# Swapping side chains on a minibinder for a Streptococcus DNA repair protein

The surface this binder covers is a long helical stretch near the N-terminus of a Streptococcus DNA repair protein. A stripe of hydrophobic side chains runs along it, bordered by arginines, lysines and glutamates.

The target sequence, possibly one domain of the protein: MEEKYLRKLRRSDLFELLVSQAEKIESLEAKVSDLEKQLEDKTLLIEKAGSIAEASLQINKIFETAQAAADQYLANIERLASESHSEKVEQ

The starting design, a helical minibinder of 94 residues: SEELAITIIELAIRVILFARTLVVLYEFADDDEAEALRRMLEGVLRTFANLETQLESAIEEERRRGNEEAVRAAERALASVRENSRAVRRALNS

Modelled complex:
Amino acid sequence: MEEKYLRKLRRSDLFELLVSQAEKIESLEAKVSDLEKQLEDKTLLIEKAGSIAEASLQINKIFETAQAAADQYLANIERLASESHSEKVEQ
Amino acid sequence: SEELAITIIELAIRVILFARTLVVLYEFADDDEAEALRRMLEGVLRTFANLETQLESAIEEERRRGNEEAVRAAERALASVRENSRAVRRALNS
Repeated sequence: MEEKYLRKLRRSDLFELLVSQAEKIESLEAKVSDLEKQLEDKTLLIEKAGSIAEASLQINKIFETAQAAADQYLANIERLASESHSEKVEQ
Repeated sequence: SEELAITIIELAIRVILFARTLVVLYEFADDDEAEALRRMLEGVLRTFANLETQLESAIEEERRRGNEEAVRAAERALASVRENSRAVRRALNS
């Protein structure tokens, strides 16, 4: 996604994007960890796992902060959208 | 393995998008939001540093295996991580 499109998004859209990317990042971190455990060279796996664990911890911290803010904002947006959407969907 | 390298590359791309999104939010943040967003961006810088190490290791490993496609993709991801790390530092200094 290009930066110019990011600047056109509403604040709520940006938080939704953060949450979406955070979920994908967490999934990828888990996959990297699993793949490294499958490697035969356990000494290198221990060193790589240490570096990946540090990255995962930092990313998880970012997710927790961003998700909390996004949840609050998205709840407000969903409430407003649900009010309008129910009127439209009845057709 | 090739799957490990590809997964690290995709991880880097997602962290870059995450970082760019944070920079936009930071530019318009009030004082209370700015503190939390700045801490997240500093965390992203540490994550970028770790990704550089992981990408460098992946490049070396895949080059030894003769997987030129994975090497080229990882080298592009590494260059992009470095570029976006600089952009985040610029945003934090603005």

The binder lays its first helix along the stripe, with its second helix alongside. Each variant is built from the best design so far and compared with it. All structures and outcomes are computed rather than measured, with each effect reflecting how a structure prediction model rates the interface.

## L11F/M40I

This variant ranks worse than the starting design. Binder L11, in the first helix, sits against target I25, L28 and E29, while M40 in the second helix meets target T65. After the swaps, the binder cannot be placed reliably. A rigid ring may fit poorly where leucine sat, but M40I could also be responsible.

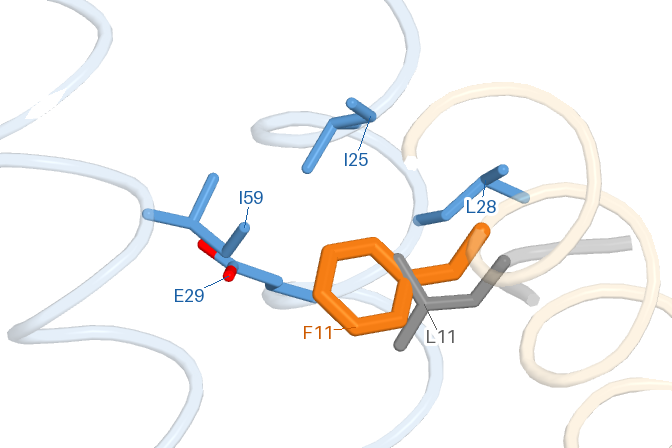
L11F overlaid on the earlier pose, with the old side chain gray, the new one orange and target I25, L28, E29 and I59 blue. In every panel, a dashed line is a polar contact in that particular model; some don't hold up in repeat predictions, and the text doesn't count them.

## F28Q

F28Q is predicted to stabilize the complex and is carried forward. At the end of the binder's first helix, phenylalanine only grazes target R11, whereas glutamine forms a hydrogen bond with it. The pose shifts, and binder T21 picks up target L17. An amide oxygen is a natural acceptor for arginine, which plausibly makes glutamine a better match for this charged border.

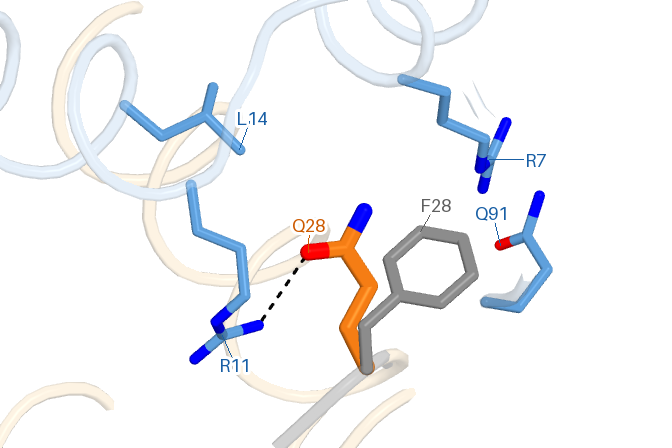
F28Q with target R7, R11 and L14, the old binder overlaid on the new pose.

## S1I/A70I

This pair scores far below the best design so far. Binder S1, at the tip of the chain, brushes target L39, and A70 in the third helix rests on target I59. With isoleucine at both, no dependable arrangement emerges. Crowding where the small alanine sat is one possibility, but the contacts do not settle the cause.

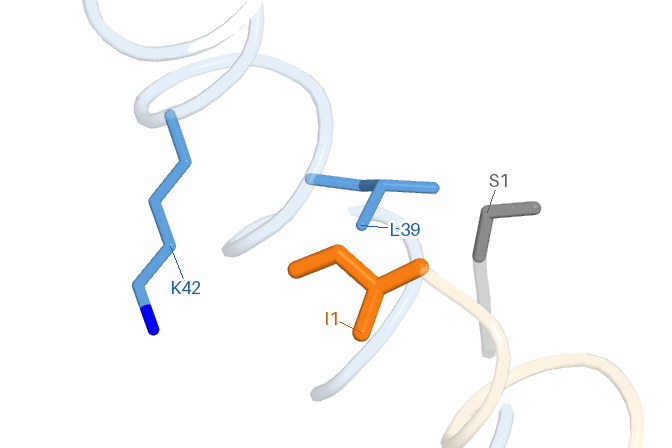
S1I overlaid on the earlier pose, near target L39 and K42.

## V24Y

The tyrosine variant comes out behind in the prediction. Late in the first helix, binder V24 touches target L6 and R7; tyrosine keeps R7 but trades L6 for L14. The salt bridges from binder R20 to target E2 and from binder E27 to target R7 disappear, as does binder T21's contact with target L17. The large ring seems to disturb its neighbours.

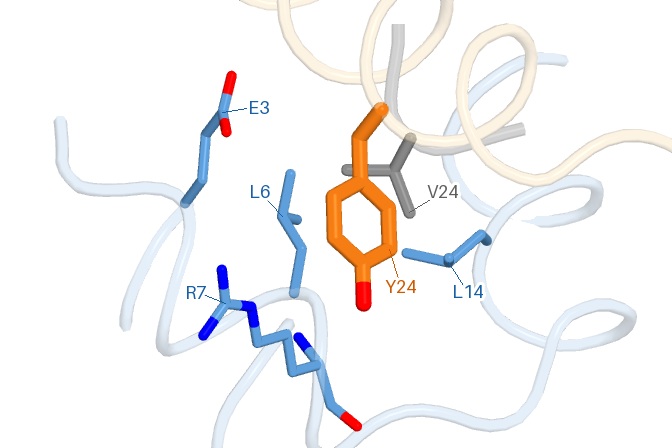
V24Y among target E3, L6, R7 and L14.

## T7V/E10Q

These swaps leave the ranking about the same and are not kept. In the binder's first helix, valine retains threonine's contacts with target K31 and V32 and adds L35. Glutamine lies against target L28, as glutamate did. Both replacements roughly preserve shape, which may matter more here than the hydroxyl or the charge.

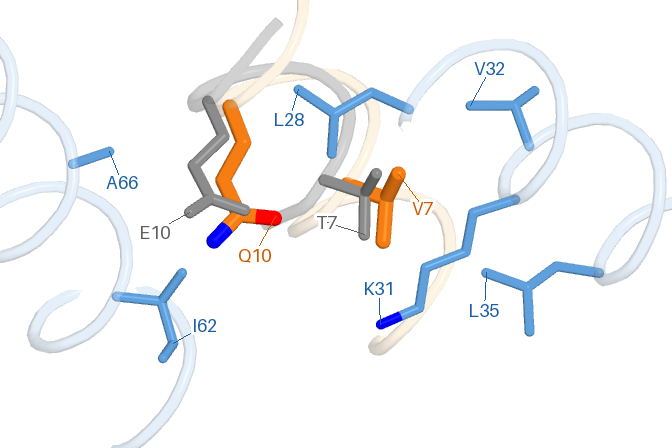
T7V and E10Q with target L28, K31, V32 and L35.

## R14S/N67M

The variant scores about level with the best design so far, which stays. Binder R14 hydrogen-bonds to target Q21 and lies along K24 and I25, while serine reaches only I25. In a binder loop, N67 hydrogen-bonds to target S56, but methionine finds no lasting partner. The pose shifts, and binder T21 leaves target L17. The contacts do not explain why these losses cost so little.

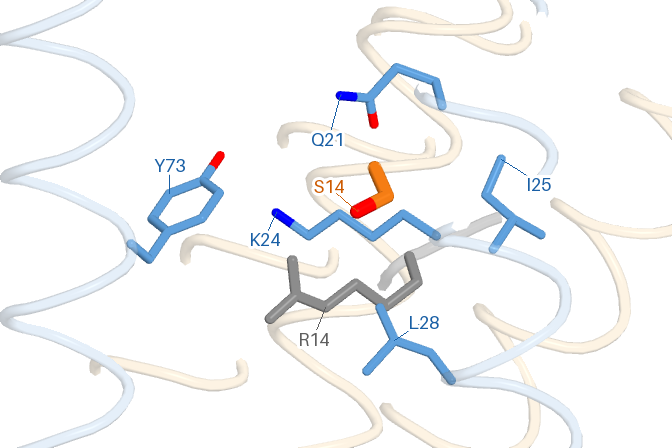
R14S beside target Q21, K24, I25 and L28.

## E33I

E33I is predicted to destabilize the complex. From the binder's second helix, glutamate forms a salt bridge with target R11. Isoleucine gives that up for a glancing touch on target F15, and the pose moves. Since the swap comes alone, it suggests that a negative charge facing this arginine is worth more than extra hydrophobic surface.

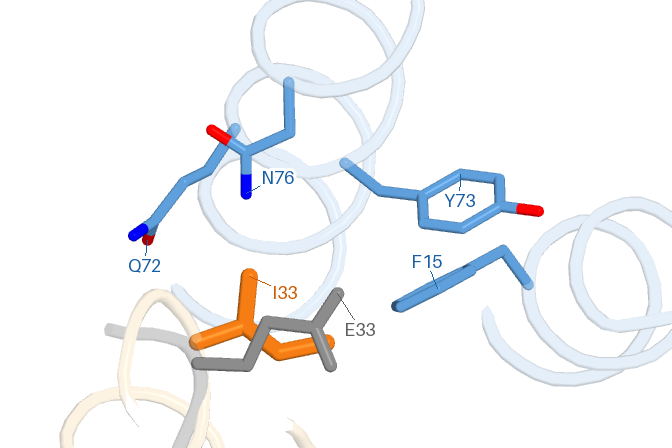
E33I with target F15, Q72, Y73 and N76, the old binder overlaid on the new pose.

## Q54N

Shortening this second-helix side chain makes little difference to the ranking, so glutamine stays. Binder Q54 skims target V32 and E36, whereas asparagine meets target I52 in a shifted pose. Binder R20 exchanges its salt bridge with target E2 for a hydrogen bond to the backbone of target M1, and binder E27 nears the like-charged target E3. Gains and losses may cancel.

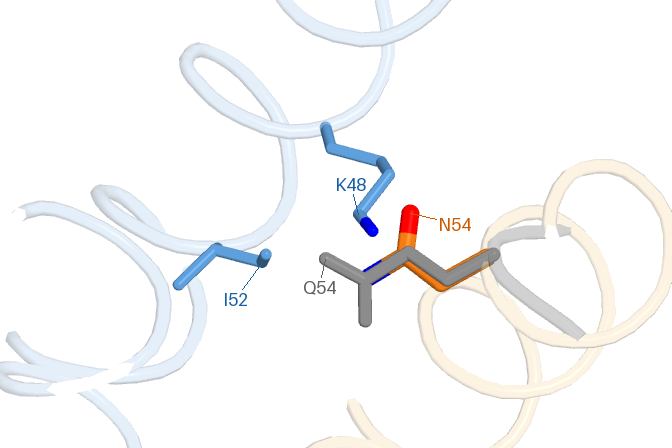
Q54N near target K48 and I52, the old binder overlaid on the new pose.

## L11D/V24L

This variant ranks far worse. Beforehand, binder L11 nestles among target I25, L28 and E29, and binder V24 touches target L6 and R7. Afterwards, the binder's placement is uncertain. Aspartate would put a negative charge against hydrophobic residues and beside a glutamate, making it the likelier culprit, though V24L may contribute.

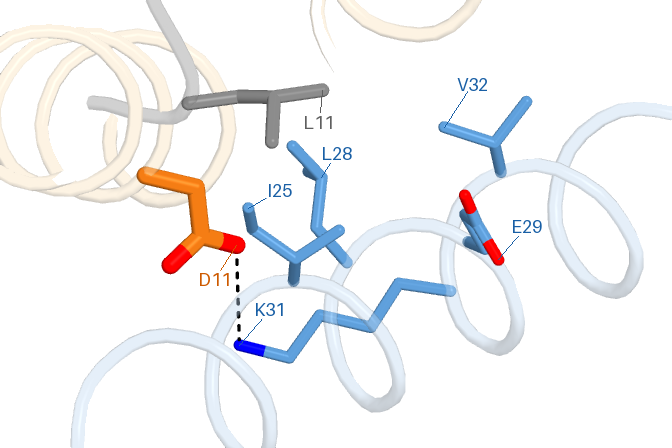
L11D with target I25, L28, E29, K31 and V32.

## I13W/F18N

The pair comes out ahead in the prediction and joins F28Q in the best design so far. Both swaps lie in the binder's first helix. I13 touches target A66 and Q67, while tryptophan has no consistent target contact. F18 covers target L18, Q21, A22 and I25, and asparagine keeps all but A22. The pose shifts, and binder T21 loses target L17. These contacts do not explain the gain, and neither swap can take the credit alone.

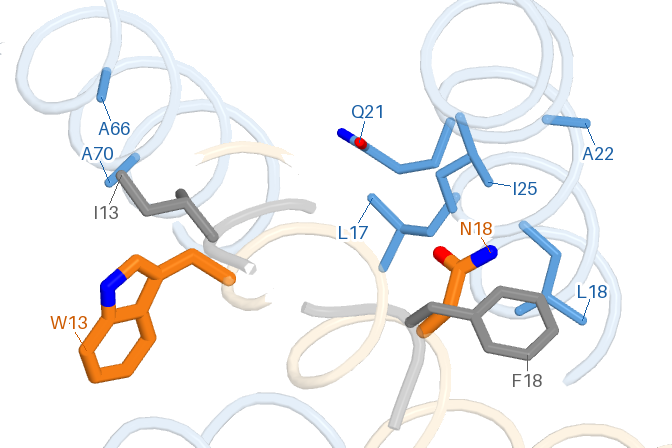
F18N and I13W with target L18, Q21, A22, I25 and A66.

## E2Q/L22Y

The prediction is essentially unchanged, and neither swap is kept. At the start of the binder's first helix, position 2 moves from target A55 to Q58. Farther along, tyrosine rests on target L18 just as leucine did, so its extra bulk apparently finds nothing new to grip.

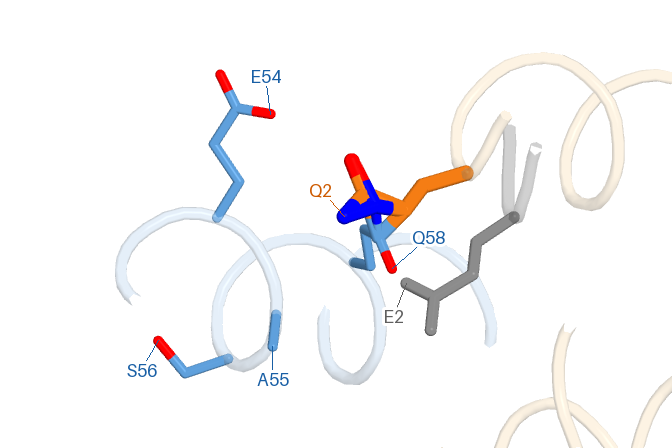
E2Q beside target E54, A55, S56 and Q58.

## I6K/T47K

This variant scores above the best design so far and replaces it. In the second helix, binder T47 hardly reaches target E29, but the longer, positive lysine forms a salt bridge with it. In the first helix, I6K gives up contact with target I62, and binder N18 loses target L18. The new charge pair is a plausible source of the gain, although no variant isolates it.

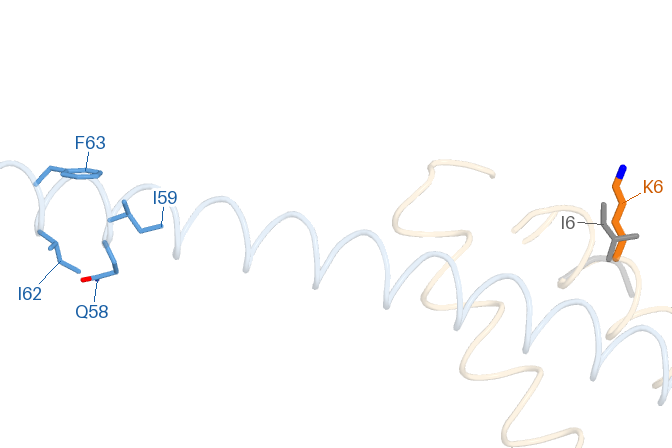
I6K with target Q58, I59, I62 and F63.

## V24I/L37Y

The result is roughly a tie, and the swaps are left behind. Isoleucine at binder position 24 keeps target R7 and adds L6. In the second helix, L37 grazes target R11, whereas tyrosine leans on target F15. Meanwhile, target R11 loses its hydrogen bonds with binder L25 and Q28. Added packing may be offsetting lost polar contacts.

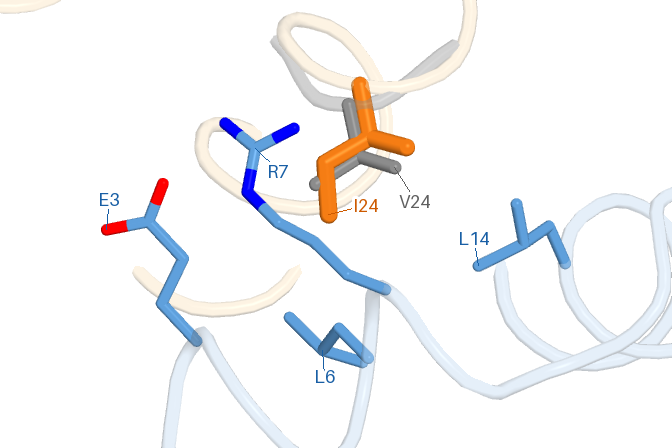
V24I among target E3, L6, R7 and L14.

## E10I/E27M

Together, these swaps are predicted to destabilize the complex. Binder position 10 still touches target L28, although binder R14 no longer does. Methionine at 27 drops the salt bridge to target R7 and gains no steady replacement. That bridge also vanishes with V24Y, hinting that it matters, but E10I may share the blame.

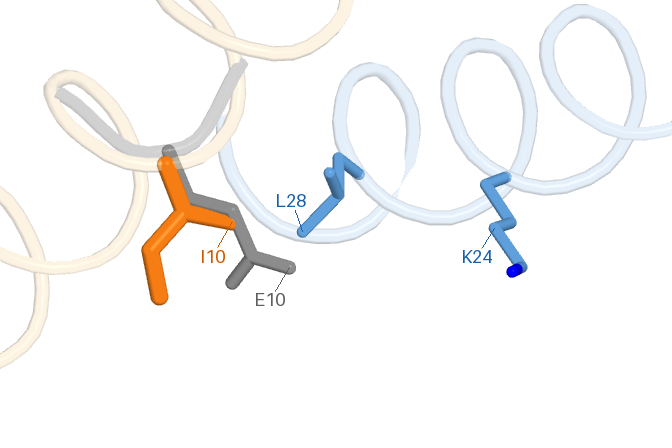
E10I next to target K24 and L28.

## L11S/E33R

This variant comes out far behind in the prediction. Binder L11 had covered target I25, L28 and E29, and binder E33 had paired with target R11; now the model finds no trustworthy pose. Serine is probably too small and polar for the stripe, while arginine would face a like charge. Either or both could account for the drop.

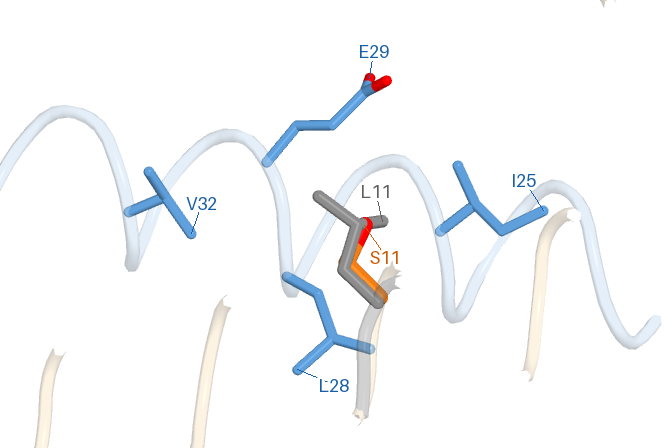
L11S overlaid on the earlier pose, with target I25, L28, E29 and V32.

## Q54K

Q54K ranks about the same and is not adopted. In the current design, binder Q54 hydrogen-bonds to target E36. Lysine makes a salt bridge there instead and also touches target V32. Exchanging one workable polar contact for another appears to add little.

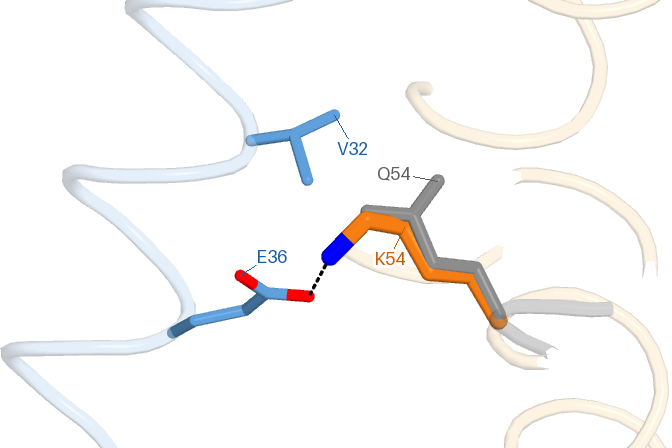
Q54K with target V32 and E36.

## The final design: I6K/I13W/F18N/F28Q/T47K

The best design overall ranks far better than the start, and its interface is predicted with confidence.

Its sequence: SEELAKTIIELAWRVILNARTLVVLYEQADDDEAEALRRMLEGVLRKFANLETQLESAIEEERRRGNEEAVRAAERALASVRENSRAVRRALNS

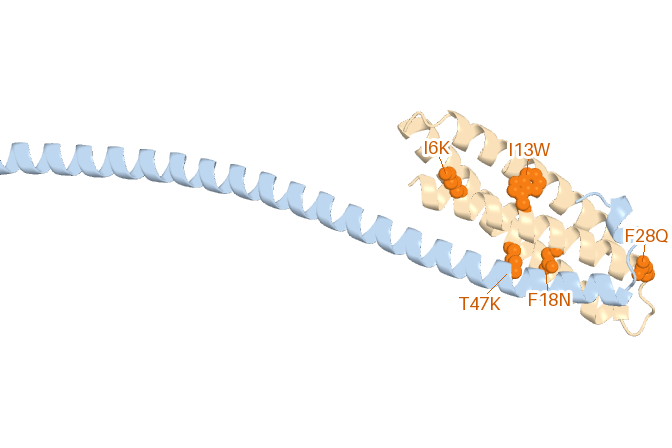
The final complex, with the target pale blue, the binder pale orange and side chains that differ from the start as orange spheres.

## What this target wants from a binder

The predictions favor a helix that covers the hydrophobic stripe with mostly aliphatic side chains. Binder L4 and I8 meet target V32, binder L11 and V15 meet target I25, and binder T21, L22 and L25 gather around target L18. Leucine looks the safest choice at binder position 11: every variant replacing it ranks worse or far worse, though each carries a second swap. Binder position 18 need not be aromatic, at least alongside I13W.

Along the borders, the predictions favor complementary polar groups: binder E33 and Q28 for target R11, binder E27 for target R7, and binder K47 for target E29. Single swaps support E33 and Q28, while the case for the others is less direct. Binder position 54 accepts glutamine, asparagine or lysine about equally.

The changes to avoid are removing the acids that face the target's arginines, putting a large ring at binder position 24, and placing polar or bulky side chains at binder position 11. Extra contacts alone do not reliably improve predicted binding, especially when nearby hydrogen bonds or salt bridges are lost in exchange.